# Edits to a minibinder against a DUF6756 family protein

The target is a DUF6756 family protein from a Pelagibius species.

Target sequence: MNTDLLANLRATVETLPAVKELESAKAQALVDNIAQKYVRDRGCIWWWENLAVAARTIDYGDSGAFGTIVKLTGPNPVVSLIVSDDEPEPWPVFKGPLSDVLHVVGEQWFFEYLLVDETENWCIFDTHHNRLVIAGDL

Starting binder sequence: QLDAAALLALAKSPTDYMLILAFIIEYRAENRGAGEEVDEEDAGLSPFARRKARLRRRDRRYRRGLQ

Backbone model:
Amino acid sequence: MNTDLLANLRATVETLPAVKELESAKAQALVDNIAQKYVRDRGCIWWWENLAVAARTIDYGDSGAFGTIVKLTGPNPVVSLIVSDDEPEPWPVFKGPLSDVLHVVGEQWFFEYLLVDETENWCIFDTHHNRLVIAGDL
Amino acid sequence: QLDAAALLALAKSPTDYMLILAFIIEYRAENRGAGEEVDEEDAGLSPFARRKARLRRRDRRYRRGLQ
């Protein structure tokens, strides 16, 4: 894991009472569930090109990912932020309302992540190609 | 310059509020002056765009190594 990114994420999360970092066992269980449900080859660097289910791709170009995410999810659901960032597992996970999660992401330089529905019914990957990859019921 | 409270007050629905908020967050991210050193290849890019460019270069190198 990129230690500078993780430190900056944690510093931002400390300012947001509604955002919690999941304990390692809970984070691992969530990531395992997502891998089992959506991912064909879990060992690859980019899960978003190795999905076992049909996926939708949206190019957001220079207009930014966050407005596109809001259009997909509707107003402010609780989501889990999985910080993958082209790193091997284990990945840190933060959970909170979408408004606070987008604030956390927006305070950093760009990193690759996925957002997961609270019931694990969908996930959204943000990619270094200016596109979102969406799996599940969204 | 950017008056976030005034913009958010224009929202006509919870979705409008979130879209305006998303715009504000991204506007601030794109206009935040990073203090880190800038490679010549990334001159003129925001900190957000610089990291994407680096990741795309890493991707190309990785895929080239698989051939």
């Amino acid at each position: 894991m990129n230690t500078d990114l993780l430190a900056n994420l944690r510093a931002t999360v400390e300012t947001l009472p509604a955002v919690k970092e999941l304990e390692s066992a809970k984070a691992q269980a969530l990531v395992d569930n997502i891998a089992q449900k959506y991912v064909r080859d879990r060992g690859c660097i980019w899960w978003w090109e190795n999905l076992a289910v049909a996926a939708r791709t949206i190019d957001y170009g220079d207009s930014g990912a966050f407005g596109t995410i809001v259009k997909l999810t509707g107003p402010n659901p609780v989501v889990s932020l999985i910080v993958s960032d082209d790193e091997p597992e284990p990945w840190p996970v933060f959970k909170g309302p979408l408004s606070d999660v987008l604030h956390v992401v927006g305070e950093q330089w760009f990193f690759e992540y996925l957002l997961v529905d609270e019931t694990e019914n969908w996930c959204i990957f943000d990619t270094h190609h200016n596109r979102l990859v969406i799996a599940g019921d969204l | 310059q950017l008056d976030a409270a005034a913009l958010l007050a224009l929202a006509k629905s919870p979705t409008d509020y979130m879209l305006i908020l998303a715009f504000i967050i991204e506007y601030r991210a794109e206009n935040r002056g990073a203090g880190e050193e800038v490679d010549e290849e990334d001159a003129g890019l925001s900190p957000f765009a610089r990291r994407k460019a680096r990741l795309r270069r890493r991707d190309r190198r990785y895929r080239r190594g698989l051939q």

All structures here are models of the target with its binder, and every binding outcome is predicted from them rather than measured.

## K52F

Engineered into the starting design, K52F is predicted to loosen binding greatly. Lys52, in the binder's third helix, hydrogen-bonds to target Tyr60 and Asn130 and rests against Phe110. The mutant has no reliable bound model. A phenyl ring cannot make those hydrogen bonds and may be too bulky for the site. The starting design remains the incumbent.

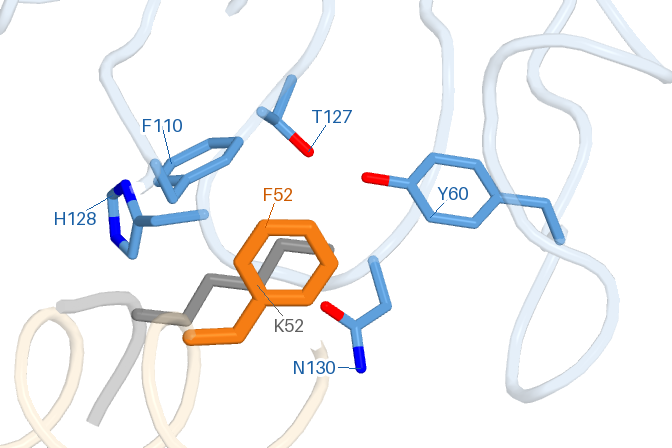
K52F near target Tyr60, Phe110 and Asn130, with the old side chain gray, the new one orange and target residues blue. Here and below, any dashes link polar atoms that lie close in one sampled model; a bond that most other predictions lack is treated as absent in the text.

## L21N, F48V, R51Q and R56Y

With L21N, F48V, R51Q and R56Y, the complex is expected to form far less readily. In the incumbent, binder Leu21 touches target Ser99, Phe48 and Arg51 lie against target Trp109 and Phe110, and Arg56 bonds to the target's His128 backbone. Arg51 also pairs with target Asp85, a salt bridge glutamine cannot make. The mutant cannot be placed with confidence, and no single edit can be blamed.

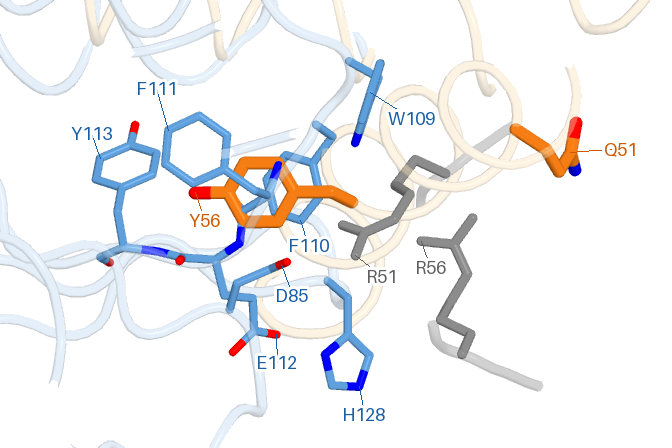
R56Y and R51Q near target Asp85, Phe110 and His128, with the mutant laid onto the earlier pose.

## F48R

Where F48R is made, predicted affinity climbs. Phe48, in the binder's third helix, packs against target Trp109 and Phe110. Arginine gives up Trp109 but keeps Phe110 and adds a hydrogen bond to the target's Gln108 backbone, while binder Arg56 gains contact with target His129. The site seems to suit a long chain that can both lie along a ring and donate a hydrogen bond. This mutant becomes the incumbent.

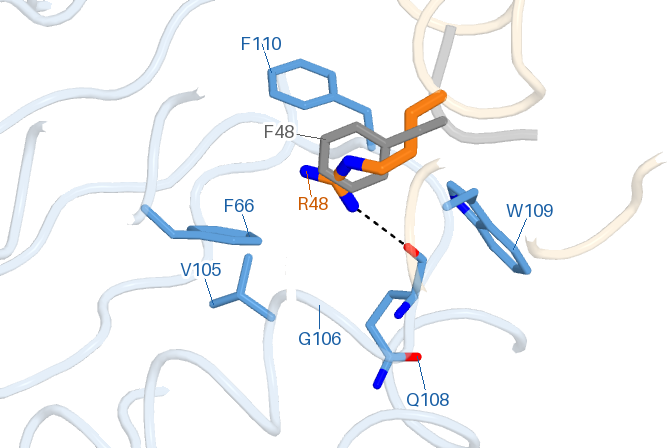
F48R beside target Gln108, Trp109 and Phe110.

## T15E, M18I, A22G and R32K

For predicted binding, T15E, M18I, A22G and R32K together are very harmful. In the binder's second helix, Thr15 grazes target Pro75, Met18 fills a patch around Val70 and Leu98, and Ala22 meets Phe66. Binder loop residue Arg32 pairs with target Glu107. No dependable pose emerges. Glycine may weaken the helix and branched isoleucine may fit poorly, but their effects are not separated.

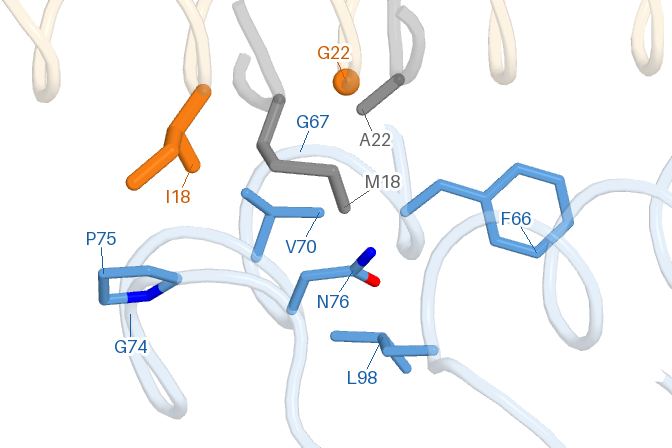
M18I and A22G near target Phe66, Val70, Pro75 and Leu98.

## K52Q

The model suggests that K52Q hinders recognition of the target. Binder Gln52 keeps the lysine's hydrogen bonds to target Tyr60 and Asn130 and its packing on Phe110, and adds a bond to the Thr127 backbone. Binder Arg56 gains a bond to target Asn130, while Arg58 stops packing against target Asp86. These contacts do not explain the decline. Taken with K52F, it may reflect a preference for lysine's slim chain and charged tip.

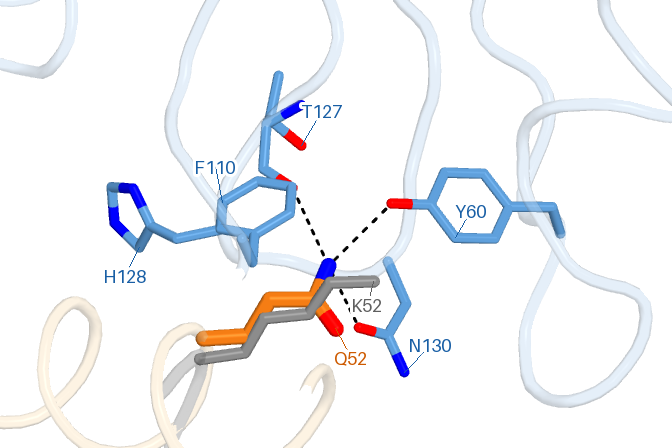
K52Q among target Tyr60, Phe110, Thr127 and Asn130.

## L19M, I25L, L55A and R63A

When L19M, I25L, L55A and R63A are introduced, the modelled complex is much weaker. The second-helix edits, L19M and I25L, retain their target partners, including Val70 and Phe66, respectively. In the third helix, Ala55 keeps target His128 but loses Phe110, and Ala63 loses both the packing on target Trp46 and the salt bridge with Glu49. Binder Arg48 also lets go of target Gln108 and Phe110. The two truncations are plausible causes, though neither is tested alone.

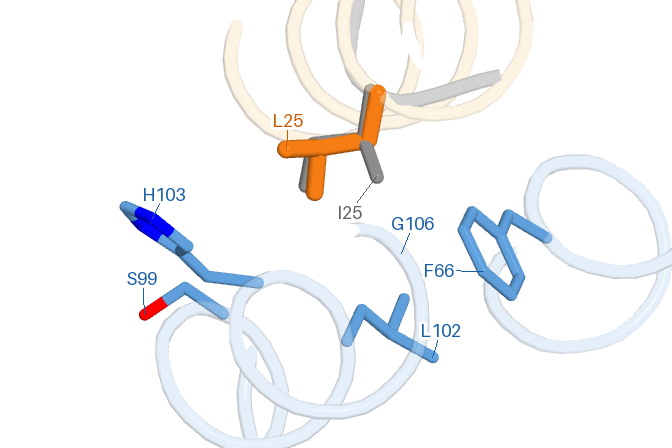
I25L against target Phe66, Leu102 and His103.

## R58M

Engineered into the incumbent, R58M loosens predicted binding. Arg58, in the binder's third helix, forms a salt bridge with target Asp86. Methionine still touches Asp86 and also reaches target Trp46, but it is uncharged. The added packing apparently does not repay the lost charge pairing in this design.

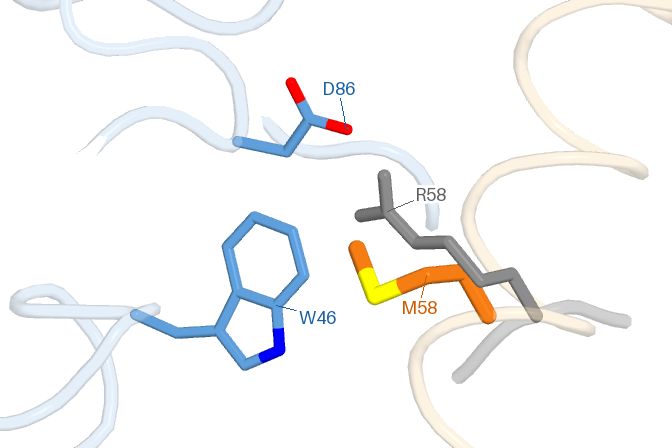
R58M beside target Trp46 and Asp86.

## A29L

If the binder undergoes A29L, its complex is predicted to form much less readily. Ala29, in the second helix, sits against target Gly106, whereas leucine only brushes Gly106 and Gln108. The interface rearranges: binder Met18 loses target Pro75, Ile25 loses target His103, and Arg48 trades its bond to target Gln108 for a salt bridge with Asp126. A large side chain probably disturbs the helix's close approach to the target backbone.

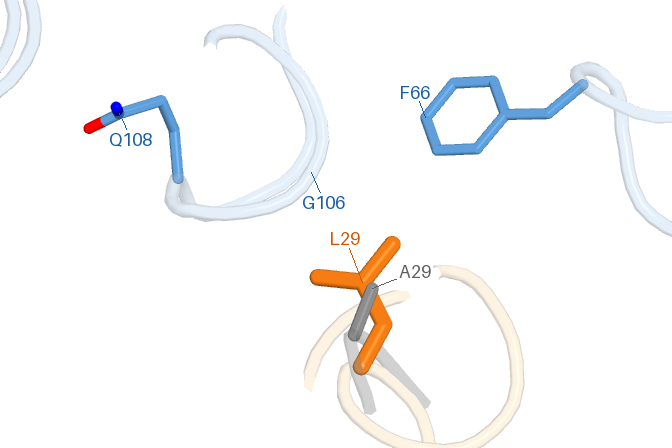
A29L near target Gly106 and Gln108.

## E26R

Where E26R is made, computed affinity falls steeply. Glu26, in the binder's second helix, packs against target Gly64 and Phe66 and hydrogen-bonds to the backbone of Ala65 and Phe66. These two residues begin a target helix, where exposed backbone NH groups typically need an acceptor. Arginine is longer and offers donors instead, which may be why no credible pose is found.

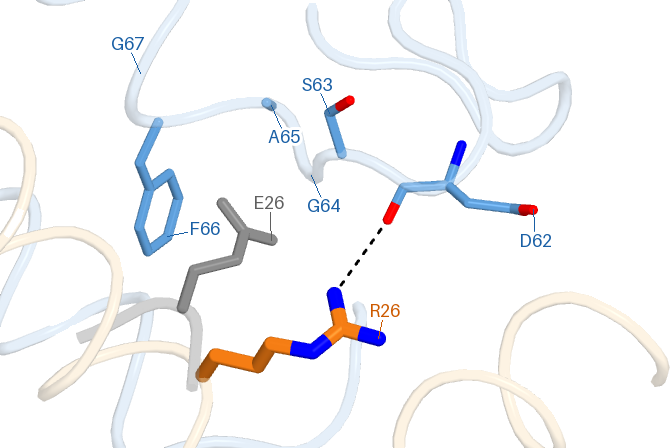
E26R near target Gly64, Ala65 and Phe66.

## R48Y, A53S, D59E and R60P

For binding to the target, R48Y, A53S, D59E and R60P are predicted to be harmful as a set. All lie in the binder's third helix. Tyr48 packs on target Trp109 and Phe110 but lacks the bond to Gln108, while Glu59 retains the aspartate's hydrogen bonds to target His128 and His129. Binder positions 53 and 60 make no lasting contact, although proline could distort the helix. Binder Glu26 also loses its bonds to the target backbone. Responsibility cannot be assigned to any one edit.

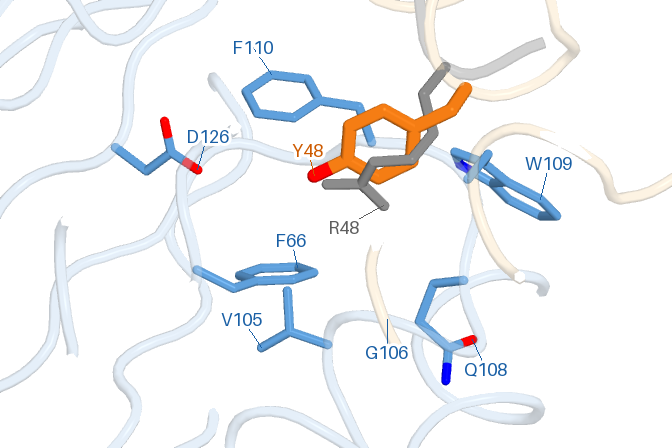
R48Y near target Gln108, Trp109 and Phe110.

## P14T, A29N, R51Y and L55H

Modelling suggests that P14T, A29N, R51Y and L55H jointly hinder recognition. Binder Thr14 still touches target Pro75. Asn29 adds hydrogen bonds to the target backbone at Gly106 and Gln108, and His55 adds one to target Asp85. However, binder Tyr51 lacks the arginine's bond to the target's Phe110 backbone, Arg48 loses its bond to target Gln108, and Asp59 loses its bond to target His129. The new polar contacts seem not to compensate for those displaced.

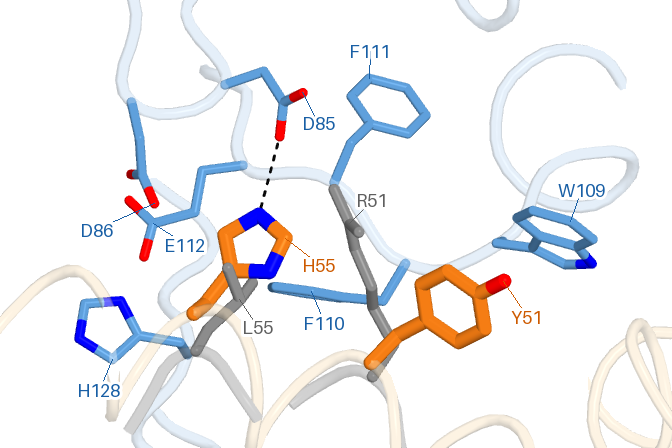
L55H and R51Y near target Asp85, Trp109, Phe110 and His128.

## D59E

When D59E is introduced alone, the predicted complex is tighter. Like aspartate, binder Glu59 packs on target Trp46 and hydrogen-bonds to His128 and His129. It no longer packs against His128, which binder Lys52 now touches. Binder Arg58 loses its salt bridge with target Asp86, so that pairing is not indispensable. The contacts do not clearly explain the gain, but the longer, more helix-friendly glutamate may reach the histidines with less strain. This mutant is the new incumbent.

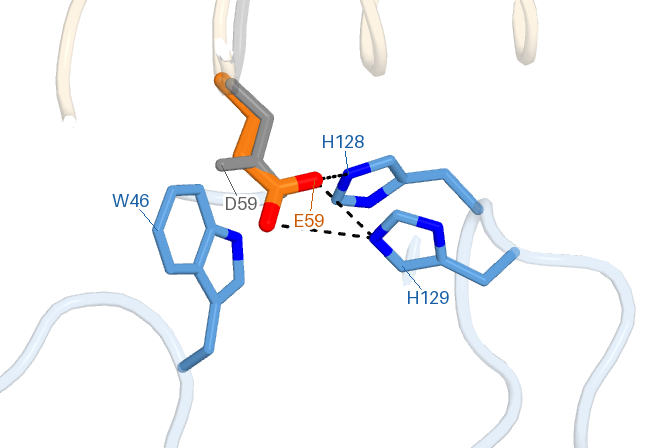
D59E beside target Trp46, His128 and His129.

## E26Q

Engineered into the incumbent, E26Q is expected to preserve binding at about the same level. Binder Gln26 keeps the packing on target Gly64 and Phe66 and the bonds to the Ala65 and Phe66 backbone. Binder Leu19 loses target Gly67, and Arg56 loses target His129, at no evident cost. Position 26 thus appears to need an acceptor of this length rather than a negative charge. The incumbent is unchanged.

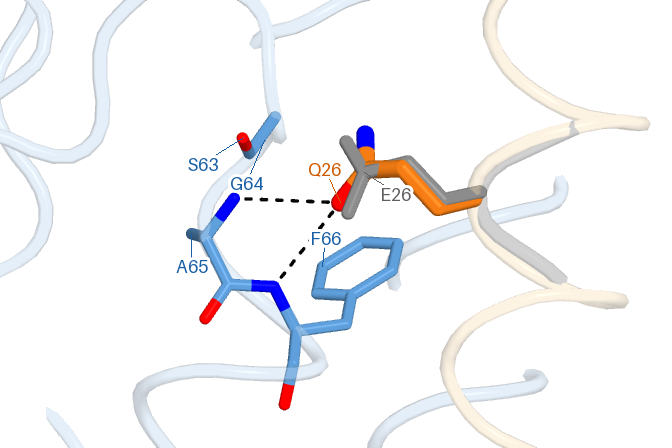
E26Q beside target Gly64, Ala65 and Phe66.

## E26Y, R32Y, R48H and K52R

If the binder undergoes E26Y, R32Y, R48H and K52R, the modelled complex forms far less readily. Each edit replaces a hydrogen-bonding residue: Glu26 at target Ala65 and Phe66, Arg32 at target Gly106, Arg48 at target Gln108, and Lys52 at target Tyr60 and Asn130. No trustworthy pose remains. Rigid rings and a broader guanidinium group may not reproduce these geometries, although the edits cannot be judged individually.

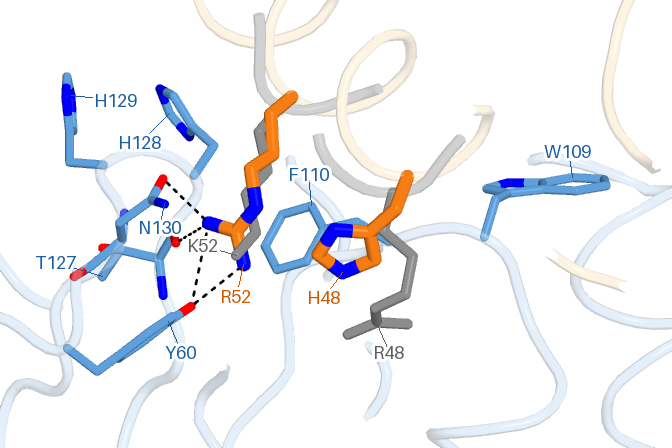
K52R and R48H near target Tyr60, Phe110 and Asn130.

## M18G

Where M18G is made, predicted affinity slips. Binder Met18 spans target Val70, Pro75, Asn76, Leu98 and Ser99, whereas glycine makes only glancing contact with Val70. Nearby, binder Leu21 loses target Ser99. The edit probably leaves a largely hydrophobic patch unfilled and may also loosen the second helix.

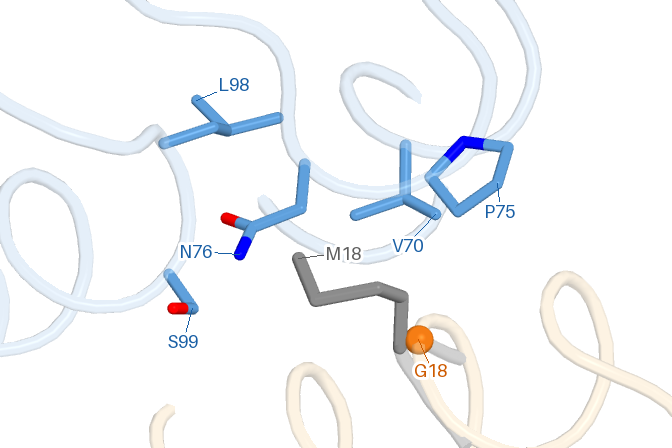
M18G near target Val70, Pro75, Asn76, Leu98 and Ser99.

## D42S

For predicted binding, D42S is essentially inconsequential. Position 42 lies in a binder loop, and neither aspartate nor serine makes persistent contact with the target, which likely explains the tolerance. The edit is not carried forward.

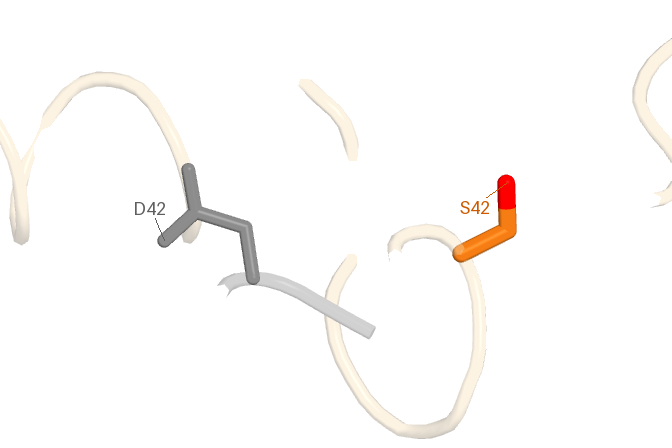
D42S, with the old binder laid onto the new pose and no target residue near enough to draw.

## M18L, A29L, K52Y and E59L

The model suggests that M18L, A29L, K52Y and E59L severely hinder recognition. Leucine alters the shape of binder position 18 at the target's Val70 patch and removes the carboxylate with which Glu59 binds target His128 and His129. A29L enlarges the residue facing target Gly106, and K52Y puts a ring beside target Tyr60. The mutant cannot be positioned reliably. The earlier A29L and K52F results make positions 29 and 52 suspects, without isolating either here.

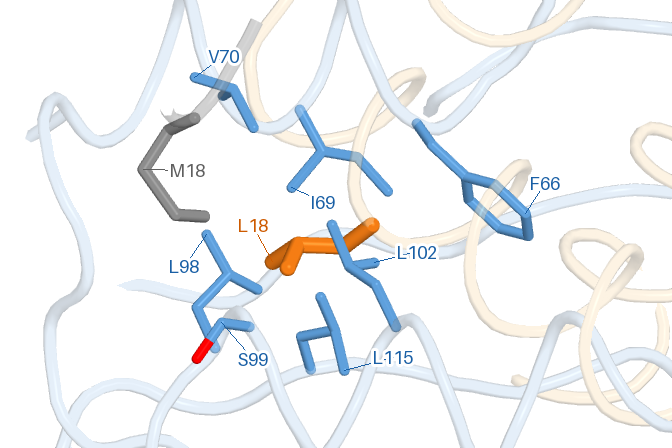
M18L near target Val70, Leu98 and Ser99, with the mutant laid onto the earlier pose.

## E26Q, R32L, A34E and R54E

When E26Q, R32L, A34E and R54E are introduced, the computed complex is tighter. Binder Gln26 again retains the bonds to the target's Ala65 and Phe66 backbone. Leu32 exchanges the arginine's bond to target Gly106 and salt bridge with Glu107 for packing on Glu107 and Gln108. Binder positions 34, in the loop, and 54, in the third helix, stay clear of the target, and Arg51 loses its salt bridge with target Asp85.

The contacts offer no clear explanation. Since E26Q alone is predicted to be neutral, the gain presumably involves the other edits, singly or in combination. This mutant replaces the incumbent.

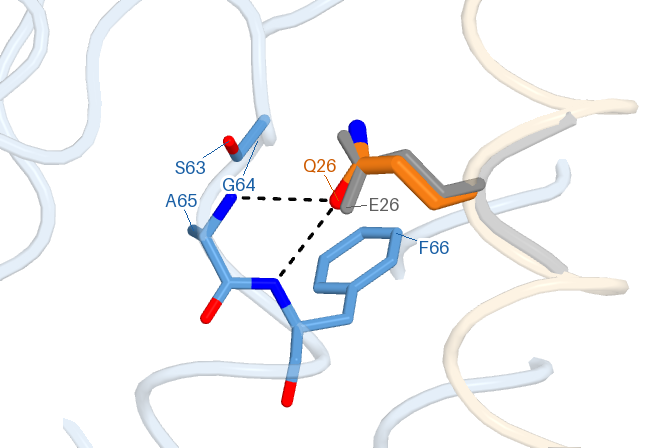
E26Q near target Ser63, Gly64, Ala65 and Phe66.

## The final design

The best design carries E26Q, R32L, A34E, F48R, R54E and D59E. It has a confidently modelled interface and is predicted to bind far better than the starting design.

Final binder sequence: QLDAAALLALAKSPTDYMLILAFIIQYRAENLGEGEEVDEEDAGLSPRARRKAELRRRERRYRRGLQ

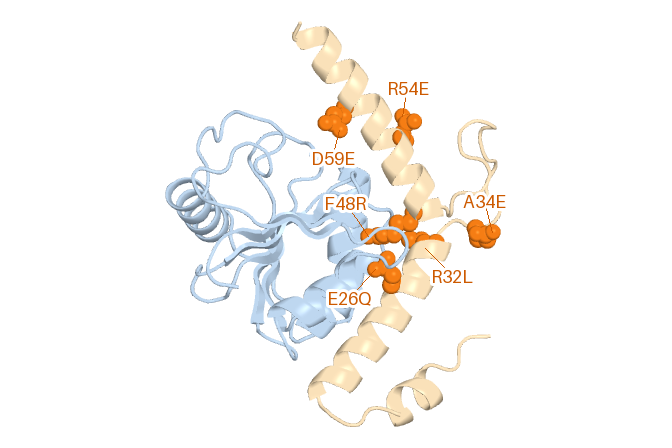
The final complex, with the target pale blue, the binder pale orange and side chains that differ from the start as orange spheres.

## What the predictions favor

On the binder's second helix, the predictions favor hydrophobic cover of the target surface around Phe66, Val70 and Leu102, supplied by Met18, Leu19, Ala22 and Ile25. Position 26 does best with glutamate or glutamine to bond to the target backbone, and position 29 with a small residue opposite target Gly106. Loop position 32 accepts leucine, at least alongside the edits that accompany it.

On the third helix, they favor long side chains with polar tips: Arg48 for the target's Gln108 backbone, Lys52 for target Tyr60 and Asn130, and Glu59 for target His128 and His129. Binder Arg51, Leu55, Arg56, Tyr62 and Arg63 complete the contact with target Phe110, His128 and Trp46, though none is tested alone.

The predictions argue against glycine at binder position 18, arginine at 26, leucine at 29, phenylalanine or glutamine at 52, and methionine at 58. Extra hydrogen bonds alone do not ensure better predicted binding, and side-chain length and fit appear to matter as much.